A tyrosine sits on one helix of the target, with a glutamate beside it and an aspartate a turn away, mixing aromatic surface with negative charge. The target is a type II toxin-antitoxin system HicB family antitoxin from Leptolyngbyaceae, possibly just one domain of it.

Target sequence: MTDTNYLPTSIRLAHRGYEASAVVDPTDGYLQGMVEGLEQDLLSFDGDDIAELAANFKTAVDEYLEDCAERGVEAEKPKISAPA

Starting binder: PLSPRERSEAAWELLRERIEALSDRQRSMLEAQRMNAIRTAERDLGVEVDEEPMLSALIIAVIAGALRRRRPAGAHWRRRR

Predicted starting complex, target first:
């Protein structure tokens, strides 16, 4: 009942320059995530476990980038803070 | 009826009780599953996964998921430009 009853609820993922966060639903363990730093486009992904979540994150990013390339549209880049 | 915040707190309390009821062997197995999932994502998919150690969201998801029906899952994107 000590330190373990304050558990983190978010997971960070990164792929091909896109970063995402995901949260767990404590009622059923479902994982839901969204790519961060985009203002126009929306990329989201879900999973029942981390393997499925990561695979769907990869798929969301890969398919988004492929679609942008096929249509001749520049993929939206995540916002970047000021340089260090 | 409970507010969204109160429902979330009740769900976390119930999950905490489930975690506390785990045996040492069950806990070790769930931690191994977590580590394997992270390694698999990085090695096989090229997806970096970063999570704080200890009883993490991944362990919680495994415990909670073992007690529920599967929900449809997927990858989604939409361009607004």
């Amino acid at each position: 009942m000590t330190d373990t009853n304050y558990l983190p609820t978010s997971i960070r993922l990164a792929h091909r320059g896109y970063e995402a966060s995901a949260v767990v639903d404590p009622t059923d363990g479902y994982l839901q995530g969204m790519v961060e730093g985009l203002e126009q486009d929306l990329l989201s992904f879900d999973g029942d476990d981390i393997a499925e979540l990561a695979a769907n994150f990869k798929t969301a990013v890969d398919e988004y980038l492929e679609d942008c390339a096929e249509r001749g549209v520049e993929a939206e880049k995540p916002k970047i803070s000021a340089p260090a | 009826p409970l507010s969204p915040r109160e429902r979330s707190e009740a769900a976390w309390e119930l999950l905490r009780e489930r975690i506390e009821a785990l045996s040492d062997r069950q806990r070790s197995m769930l931690e191994a599953q977590r580590m394997n999932a992270i390694r698999t994502a990085e090695r096989d998919l090229g997806v970096e996964v970063d999570e704080e150690p200890m009883l993490s969201a991944l362990i919680i998801a495994v415990i909670a998921g073992a007690l529920r029906r599967r929900r449809p899952a997927g990858a989604h994107w939409r361009r607004r430009r």

The starting binder is an 81-residue miniprotein with three helices and two strands. Structures and binding outcomes alike come from computation, and no experiment supports them. All mutations are in the binder, and each variant is made from the running best and compared with it.

## Positions 20 and 61

Problem: What does p.Glu20Asn/p.Ala61Leu do in the first and third helices?

Solution: Predicted binding is weaker, and the variant has no reliable pose. Binder Glu20 has no lasting target contact, while Ala61 grazes target Val24, Gly29 and Leu31. Leucine may crowd that spot, though the two mutations cannot be judged separately.

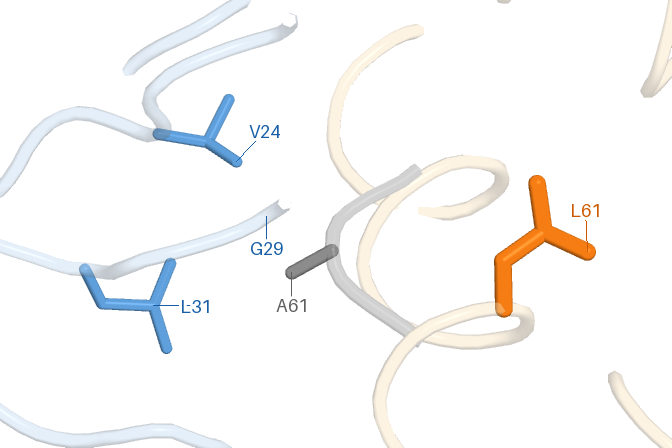
The p.Ala61Leu mutation, overlaid on the earlier pose near target Val24, Gly29 and Leu31, with the old side chain gray, the new one orange and target residues blue. In every panel, a dashed line is a polar contact in that particular model; some don't hold up in repeat predictions, and the text doesn't count them.

## Positions 64, 72 and 75

Problem: How does p.Ala64Arg/p.Pro72Gly/p.Ala75Ser fare?

Solution: It ranks lower, with its placement uncertain. Binder Ala64 rests on target Asp28, loop residue Pro72 hydrogen-bonds through its backbone to target Tyr30, and Ala75 in the second strand fits against target Asn56, Thr59 and Ala60. Glycine could loosen the loop, and serine's hydroxyl may suit that patch less than alanine's methyl.

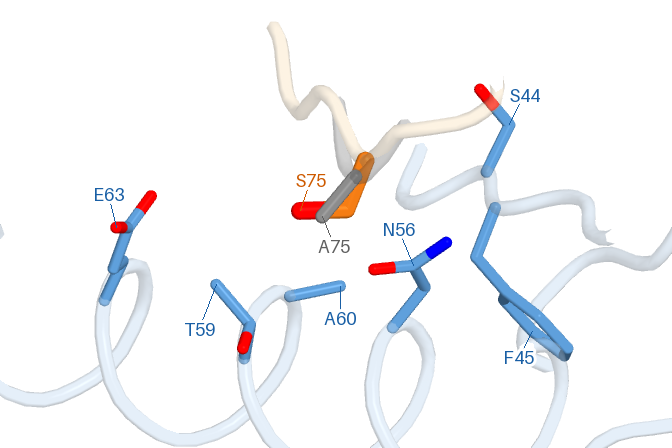
The p.Ala75Ser mutation with target Asn56, Thr59 and Ala60.

## Positions 48 and 50

Problem: What follows from p.Glu48Leu/p.Asp50Glu, in and just after the first strand?

Solution: The variant comes out behind in the prediction. Both positions keep their backbone hydrogen bonds, to target Ala14 and Arg12 respectively, but the binder shifts. Despite new contacts with target Leu7, Ser10 and Ile11, binder Trp12 leaves target Val24 and Pro26, and binder Arg79 loses its salt bridge to target Asp67. Preserving strand pairing does not guarantee the rest of an interface.

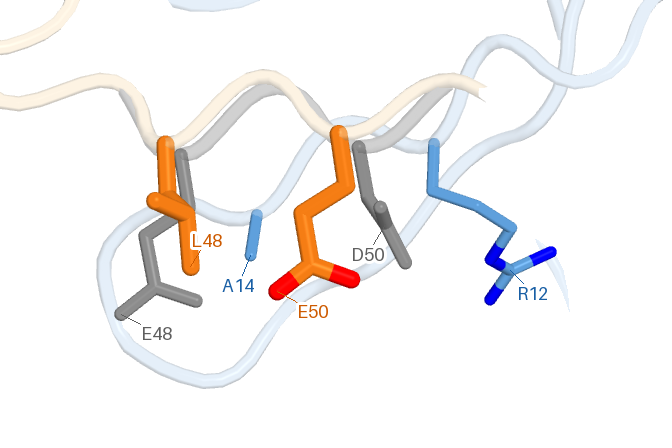
The p.Glu48Leu/p.Asp50Glu mutations with target Arg12 and Ala14.

## Positions 46, 55 and 81

Problem: How does the binder take p.Gly46Ala/p.Leu55Ile/p.Arg81Lys?

Solution: Predicted binding is much weaker, and no convincing complex emerges. Binder Gly46 makes a backbone hydrogen bond to target His15, while Leu55 has no consistent partner. Terminal Arg81 engages target Gln40, Asp41 and the Glu74 backbone. Lysine keeps the charge with fewer hydrogen-bonding options, and alanine restricts the backbone more than glycine. Either could matter.

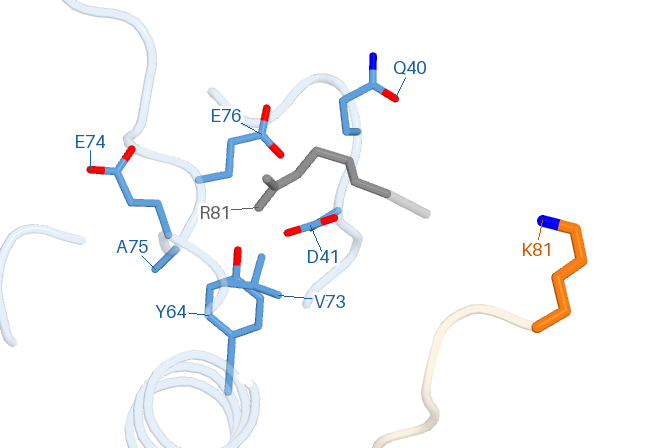
The p.Arg81Lys mutation, overlaid on the earlier pose near target Gln40, Asp41 and Glu74.

## Positions 16, 71 and 79

Problem: What happens when p.Arg16Lys/p.Arg71Glu/p.Arg79Met replaces three arginines?

Solution: The combination is computed to be unfavorable, leaving the pose unresolved. Binder Arg16 only brushes the target, but binder Arg71 forms salt bridges with target Asp25 and Asp28, and Arg79 with target Asp67. Reversing one charge and removing the other plausibly costs more than it saves in repulsion between binder Arg79 and the target's own Arg71.

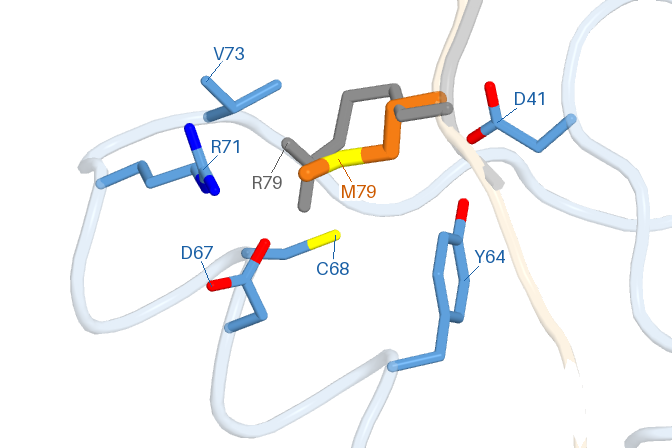
The p.Arg79Met mutation with target Asp41, Asp67 and Arg71.

## Positions 45, 53 and 77

Problem: What is the effect of p.Leu45Pro/p.Pro53Leu/p.Trp77Tyr?

Solution: This variant comes out far ahead in the prediction and becomes the running best, carrying all three mutations forward. Binder Tyr77 keeps tryptophan's packing against target Leu43, Glu63, Tyr64 and Asp67, and adds a hydrogen bond to Asp67, as suits a ring tipped with a hydroxyl. Binder Leu53 reaches target Pro8, where proline had no steady contact. Binder Pro45 gives up leucine's contacts with target Ala54, Ala55 and Lys58.

The pose also moves. Binder Gln33 and Asn36 in the second helix gain hydrogen bonds to the target's Asp48 backbone and Asp49, respectively, while the first helix loses packing on target Val24 and Pro26. No single mutation can claim the gain.

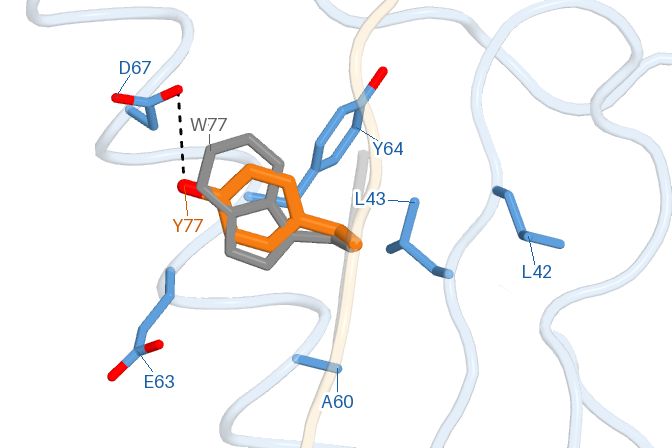
The p.Trp77Tyr mutation with target Leu43, Glu63, Tyr64 and Asp67.

## Positions 37, 61 and 73

Problem: Where does p.Ala37Gln/p.Ala61Val/p.Ala73Lys leave the design?

Solution: It ranks far lower and lacks a dependable pose. Binder Ala37 lies against target Ile50. Ala61 now touches target Asp28 and shares a backbone hydrogen bond with target Pro26, an approach that branched valine might obstruct. Binder Ala73 skims target Tyr30 and Asp46, and any attraction lysine offers there does not rescue the set.

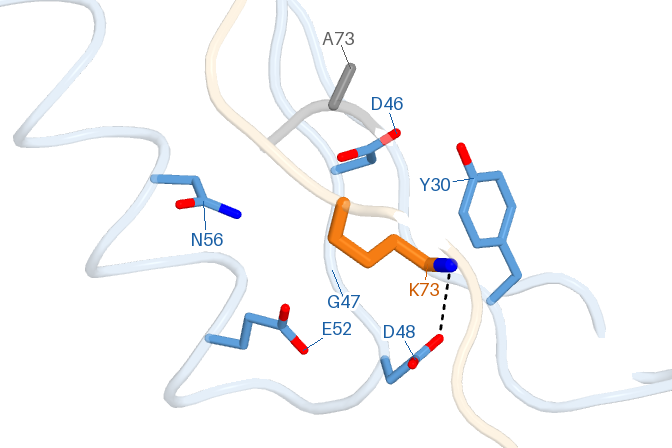
The p.Ala73Lys mutation with target Tyr30, Asp46 and Asp48.

## Positions 46, 70 and 78

Problem: What comes of p.Gly46Trp/p.Arg70Leu/p.Arg78Tyr?

Solution: The set is predicted to be very harmful, with no clear binding arrangement. In the running best, binder Gly46 and Arg78 pair backbone to backbone with target Ala14 and Leu42, and binder Arg70 leans on target Tyr30. Both replacements of Gly46 occur in much weaker predictions, hinting that this loop needs glycine's freedom, though neither is tested alone.

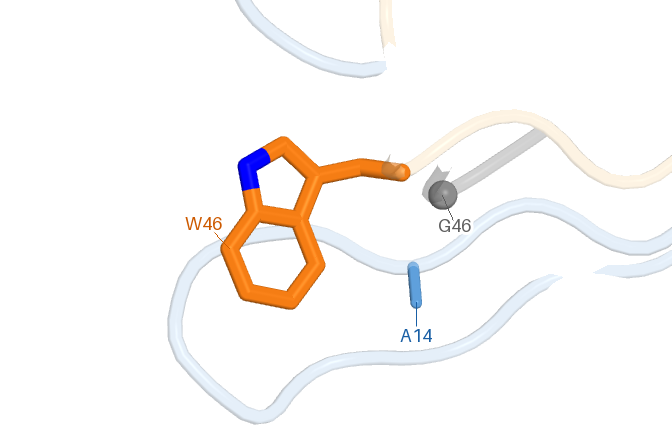
The p.Gly46Trp mutation with target Ala14.

## Positions 44, 66 and 69

Problem: How do the loop mutations p.Asp44His/p.Ala66Leu/p.Arg69His perform?

Solution: They fall far behind in the prediction. Binder position 44 trades a salt bridge with target Lys58 for packing on target Ala55. Position 66 moves from target Asp28 to Pro26, and binder His69 gains a hydrogen bond to the target's Asp28 backbone. As the pose shifts, the second helix loses contacts with target Asp48, Asp49 and Ile50. Those losses and the missing salt bridge probably outweigh the new contacts.

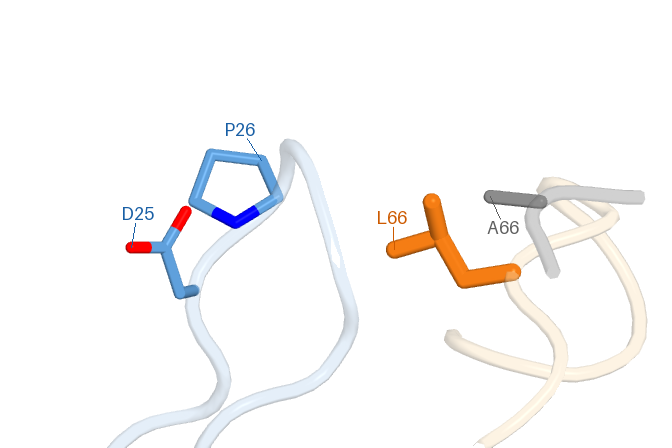
The p.Ala66Leu mutation near target Asp25 and Pro26, with the old binder overlaid on the new pose.

## Positions 53 and 77

Problem: Does p.Leu53Ile/p.Tyr77Met change the picture?

Solution: Predicted binding becomes much weaker, and the binder cannot be placed with confidence. Methionine lacks the ring and hydroxyl that binder Tyr77 presents to target Tyr64 and Asp67. Isoleucine branches nearer the backbone than Leu53, which could disturb the third helix or its fit against target Pro8.

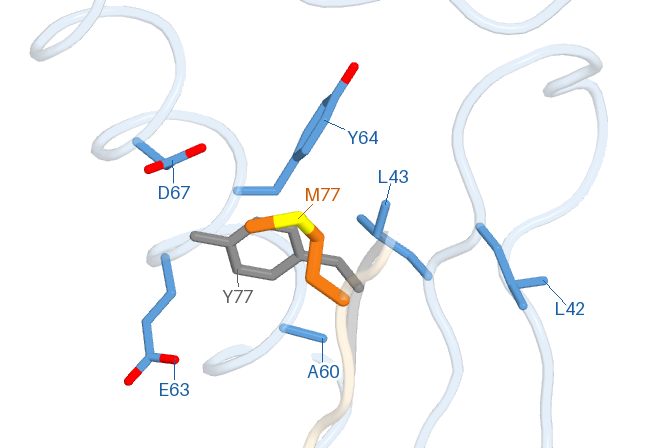
The p.Tyr77Met mutation with target Leu43, Glu63, Tyr64 and Asp67.

## Positions 33, 48 and 77

Problem: What does p.Gln33Ala/p.Glu48Ser/p.Tyr77Trp produce?

Solution: The result is computed to be strongly unfavorable, and its pose is in doubt. Alanine cannot make binder Gln33's side-chain hydrogen bond to the target's Asp48 backbone. Serine could in principle keep binder Glu48's backbone pairing, now with target Arg12. Tryptophan restores the starting residue and removes the hydroxyl near target Asp67, but its share of the loss is unknown.

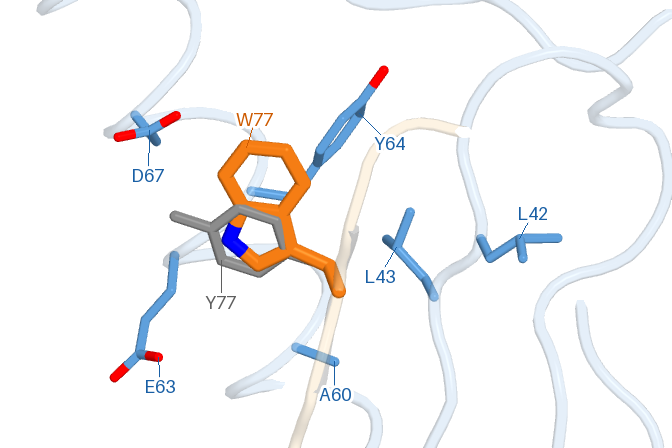
The p.Tyr77Trp mutation with target Leu43, Tyr64 and Asp67.

## Positions 57 and 70

Problem: How does p.Ala57Gly/p.Arg70Tyr compare?

Solution: It ranks much lower, without a trustworthy pose. Glycine removes the methyl that binder Ala57 sets against target Val24 and Pro26, and may destabilize the third helix. Tyrosine takes away binder Arg70's positive charge beside target Tyr30, in an acidic neighborhood.

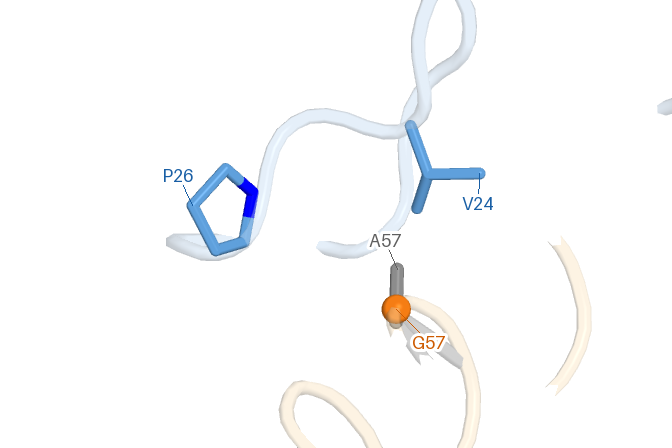
The p.Ala57Gly mutation with target Val24 and Pro26.

## Positions 51 and 60

Problem: What does p.Glu51Phe/p.Ile60Ala do in the third helix?

Solution: Predicted binding is stronger, and both mutations join the running best. Binder position 51 has no persistent target contact before or after. Binder Ala60 touches target Pro26 just as isoleucine does, so a small side chain seems sufficient. Elsewhere, binder Val47 loses contact with target Leu13. These contacts do not explain the improvement.

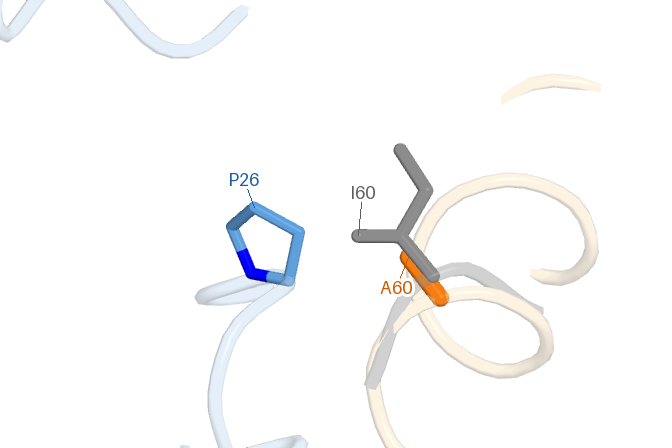
The p.Ile60Ala mutation with target Pro26.

## Positions 37, 48 and 53

Problem: How is p.Ala37Tyr/p.Glu48Asn/p.Leu53Phe received?

Solution: The variant comes out behind in the prediction. Binder Asn48 preserves the backbone bond to target Arg12, but Tyr37 only grazes target Ile50, and Phe53 exchanges packing on target Pro8 for a glancing contact with Ser10. Despite added hydrophobic contacts elsewhere, binder Thr40 loses its hydrogen bond to target Ala51, and binder Leu58 leaves target Val24. The larger rings appear to fit less snugly.

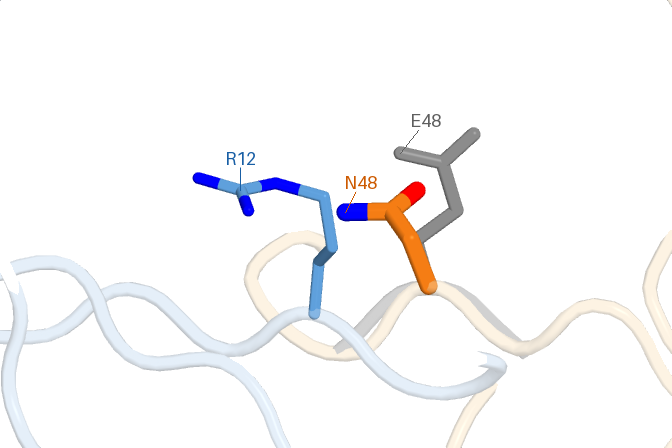
The p.Glu48Asn mutation with target Arg12.

## Positions 33, 54 and 77

Problem: What results from p.Gln33Arg/p.Met54Arg/p.Tyr77Val?

Solution: Predicted binding is far weaker. Binder Arg33 keeps the hydrogen bond to target Asp48 but loses packing on Asp49. Binder Arg54 retains methionine's contact with target Ile50 and adds Leu31 and the Gly29 backbone, though this puts a charge among hydrophobic groups. Binder Val77 merely brushes target Leu42, abandoning tyrosine's whole patch, a likely contributor. The third helix also loses contacts with target Val24 and Pro26.

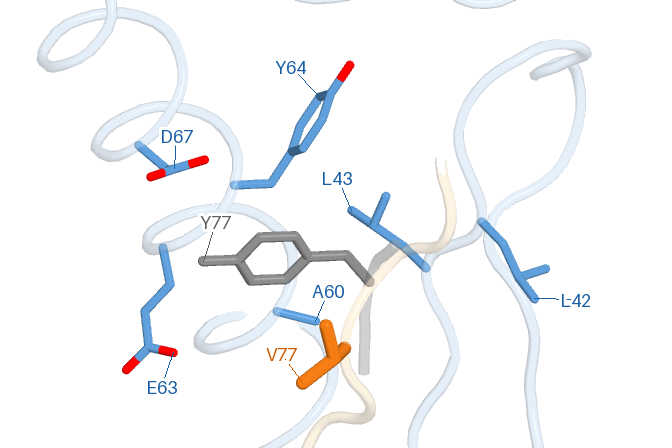
The p.Tyr77Val mutation with target Leu42, Leu43, Tyr64 and Asp67.

## Positions 40, 61 and 72

Problem: What is the outcome of p.Thr40Ile/p.Ala61Tyr/p.Pro72Phe?

Solution: The trio is predicted to be very harmful and yields no credible pose. Isoleucine lacks the hydroxyl with which binder Thr40 bonds to the target's Ala51 backbone. Phenylalanine replaces rigid binder Pro72 against target Asp46. Tyrosine, like leucine and valine before it, may be too bulky for binder position 61, which lies close to target Pro26 and Asp28.

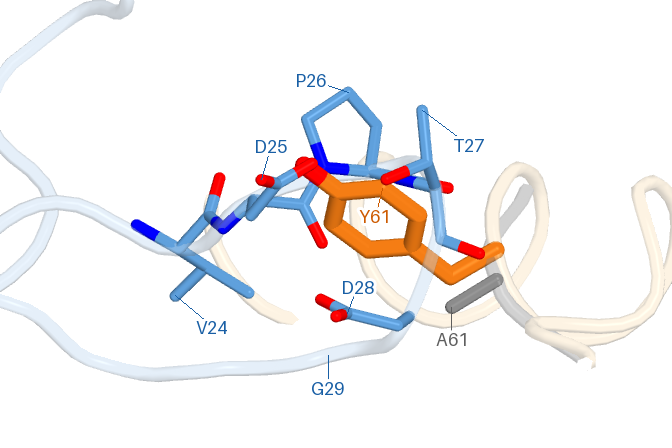
The p.Ala61Tyr mutation, overlaid on the earlier pose near target Pro26, Thr27 and Asp28.

## Positions 49, 69 and 78

Problem: How does p.Val49Phe/p.Arg69Pro/p.Arg78Lys turn out?

Solution: It ranks far lower, with the binding geometry left uncertain. Proline removes the charge behind binder Arg69's salt bridge to target Glu52. Phenylalanine adds bulk where binder Val49 lightly touches target Ser10 and Ile50. Lysine could retain binder Arg78's backbone pairing with target Leu42, so it seems the mildest change.

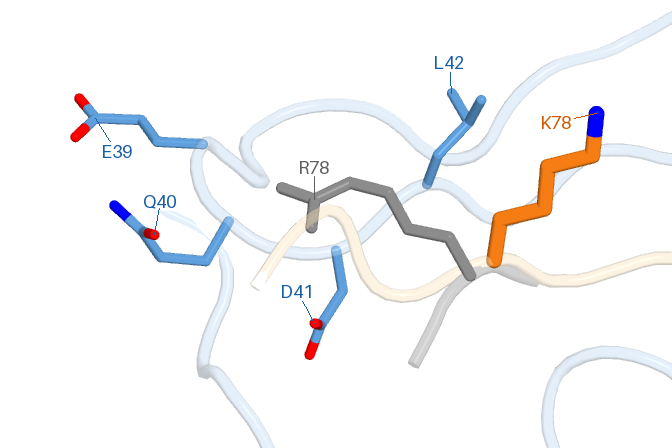
The p.Arg78Lys mutation with target Gln40, Asp41 and Leu42.

## What the target wants

The best design overall carries p.Leu45Pro/p.Glu51Phe/p.Pro53Leu/p.Ile60Ala/p.Trp77Tyr. Its predicted binding is far stronger than the starting binder's, and its modelled interface is confident.

Final binder: PLSPRERSEAAWELLRERIEALSDRQRSMLEAQRMNAIRTAERDPGVEVDFELMLSALIAAVIAGALRRRRPAGAHYRRRR

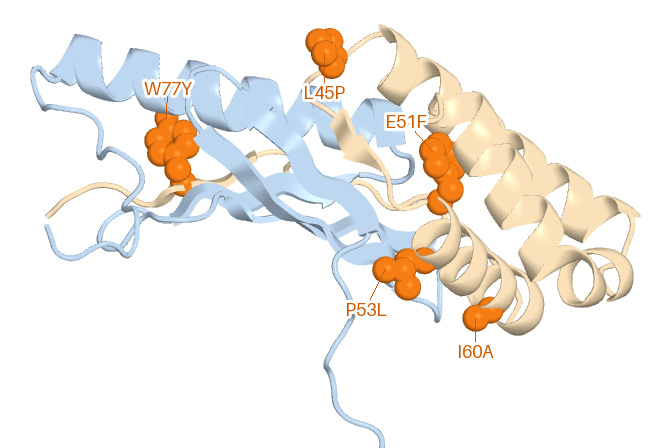
The final complex, with the target pale blue, the binder pale orange and side chains that differ from the start as orange spheres.

The predictions favor backbone pairing along two target strands. Binder Gly46, Glu48 and Asp50 pair with target Ala14, Arg12 and Ser10, while binder Gly74, His76 and Arg78 pair with target Asp46, Ser44 and Leu42. Beside these, they favor an aromatic at binder position 77 against target Leu43 and Tyr64. The best design uses tyrosine, although its hydrogen bond to target Asp67 does not persist in the final model.

Elsewhere the preferred binder has leucine at 53 against target Pro8, and alanines at 37, 57, 60, 61 and 75, where surfaces meet closely. Its polar Gln33, Asn36 and Thr40 hydrogen-bond along target Asp48 to Ala51. Its Asp44, Arg69 and Arg70 complement the charges of target Lys58, Glu52 and Asp28, respectively.

Because the mutations come in groups, the cautions are inferences. The predictions favor avoiding bulk at binder positions 37 and 61, replacement of Gly46, loss of the ring at 77, and removal of the charges that form salt bridges.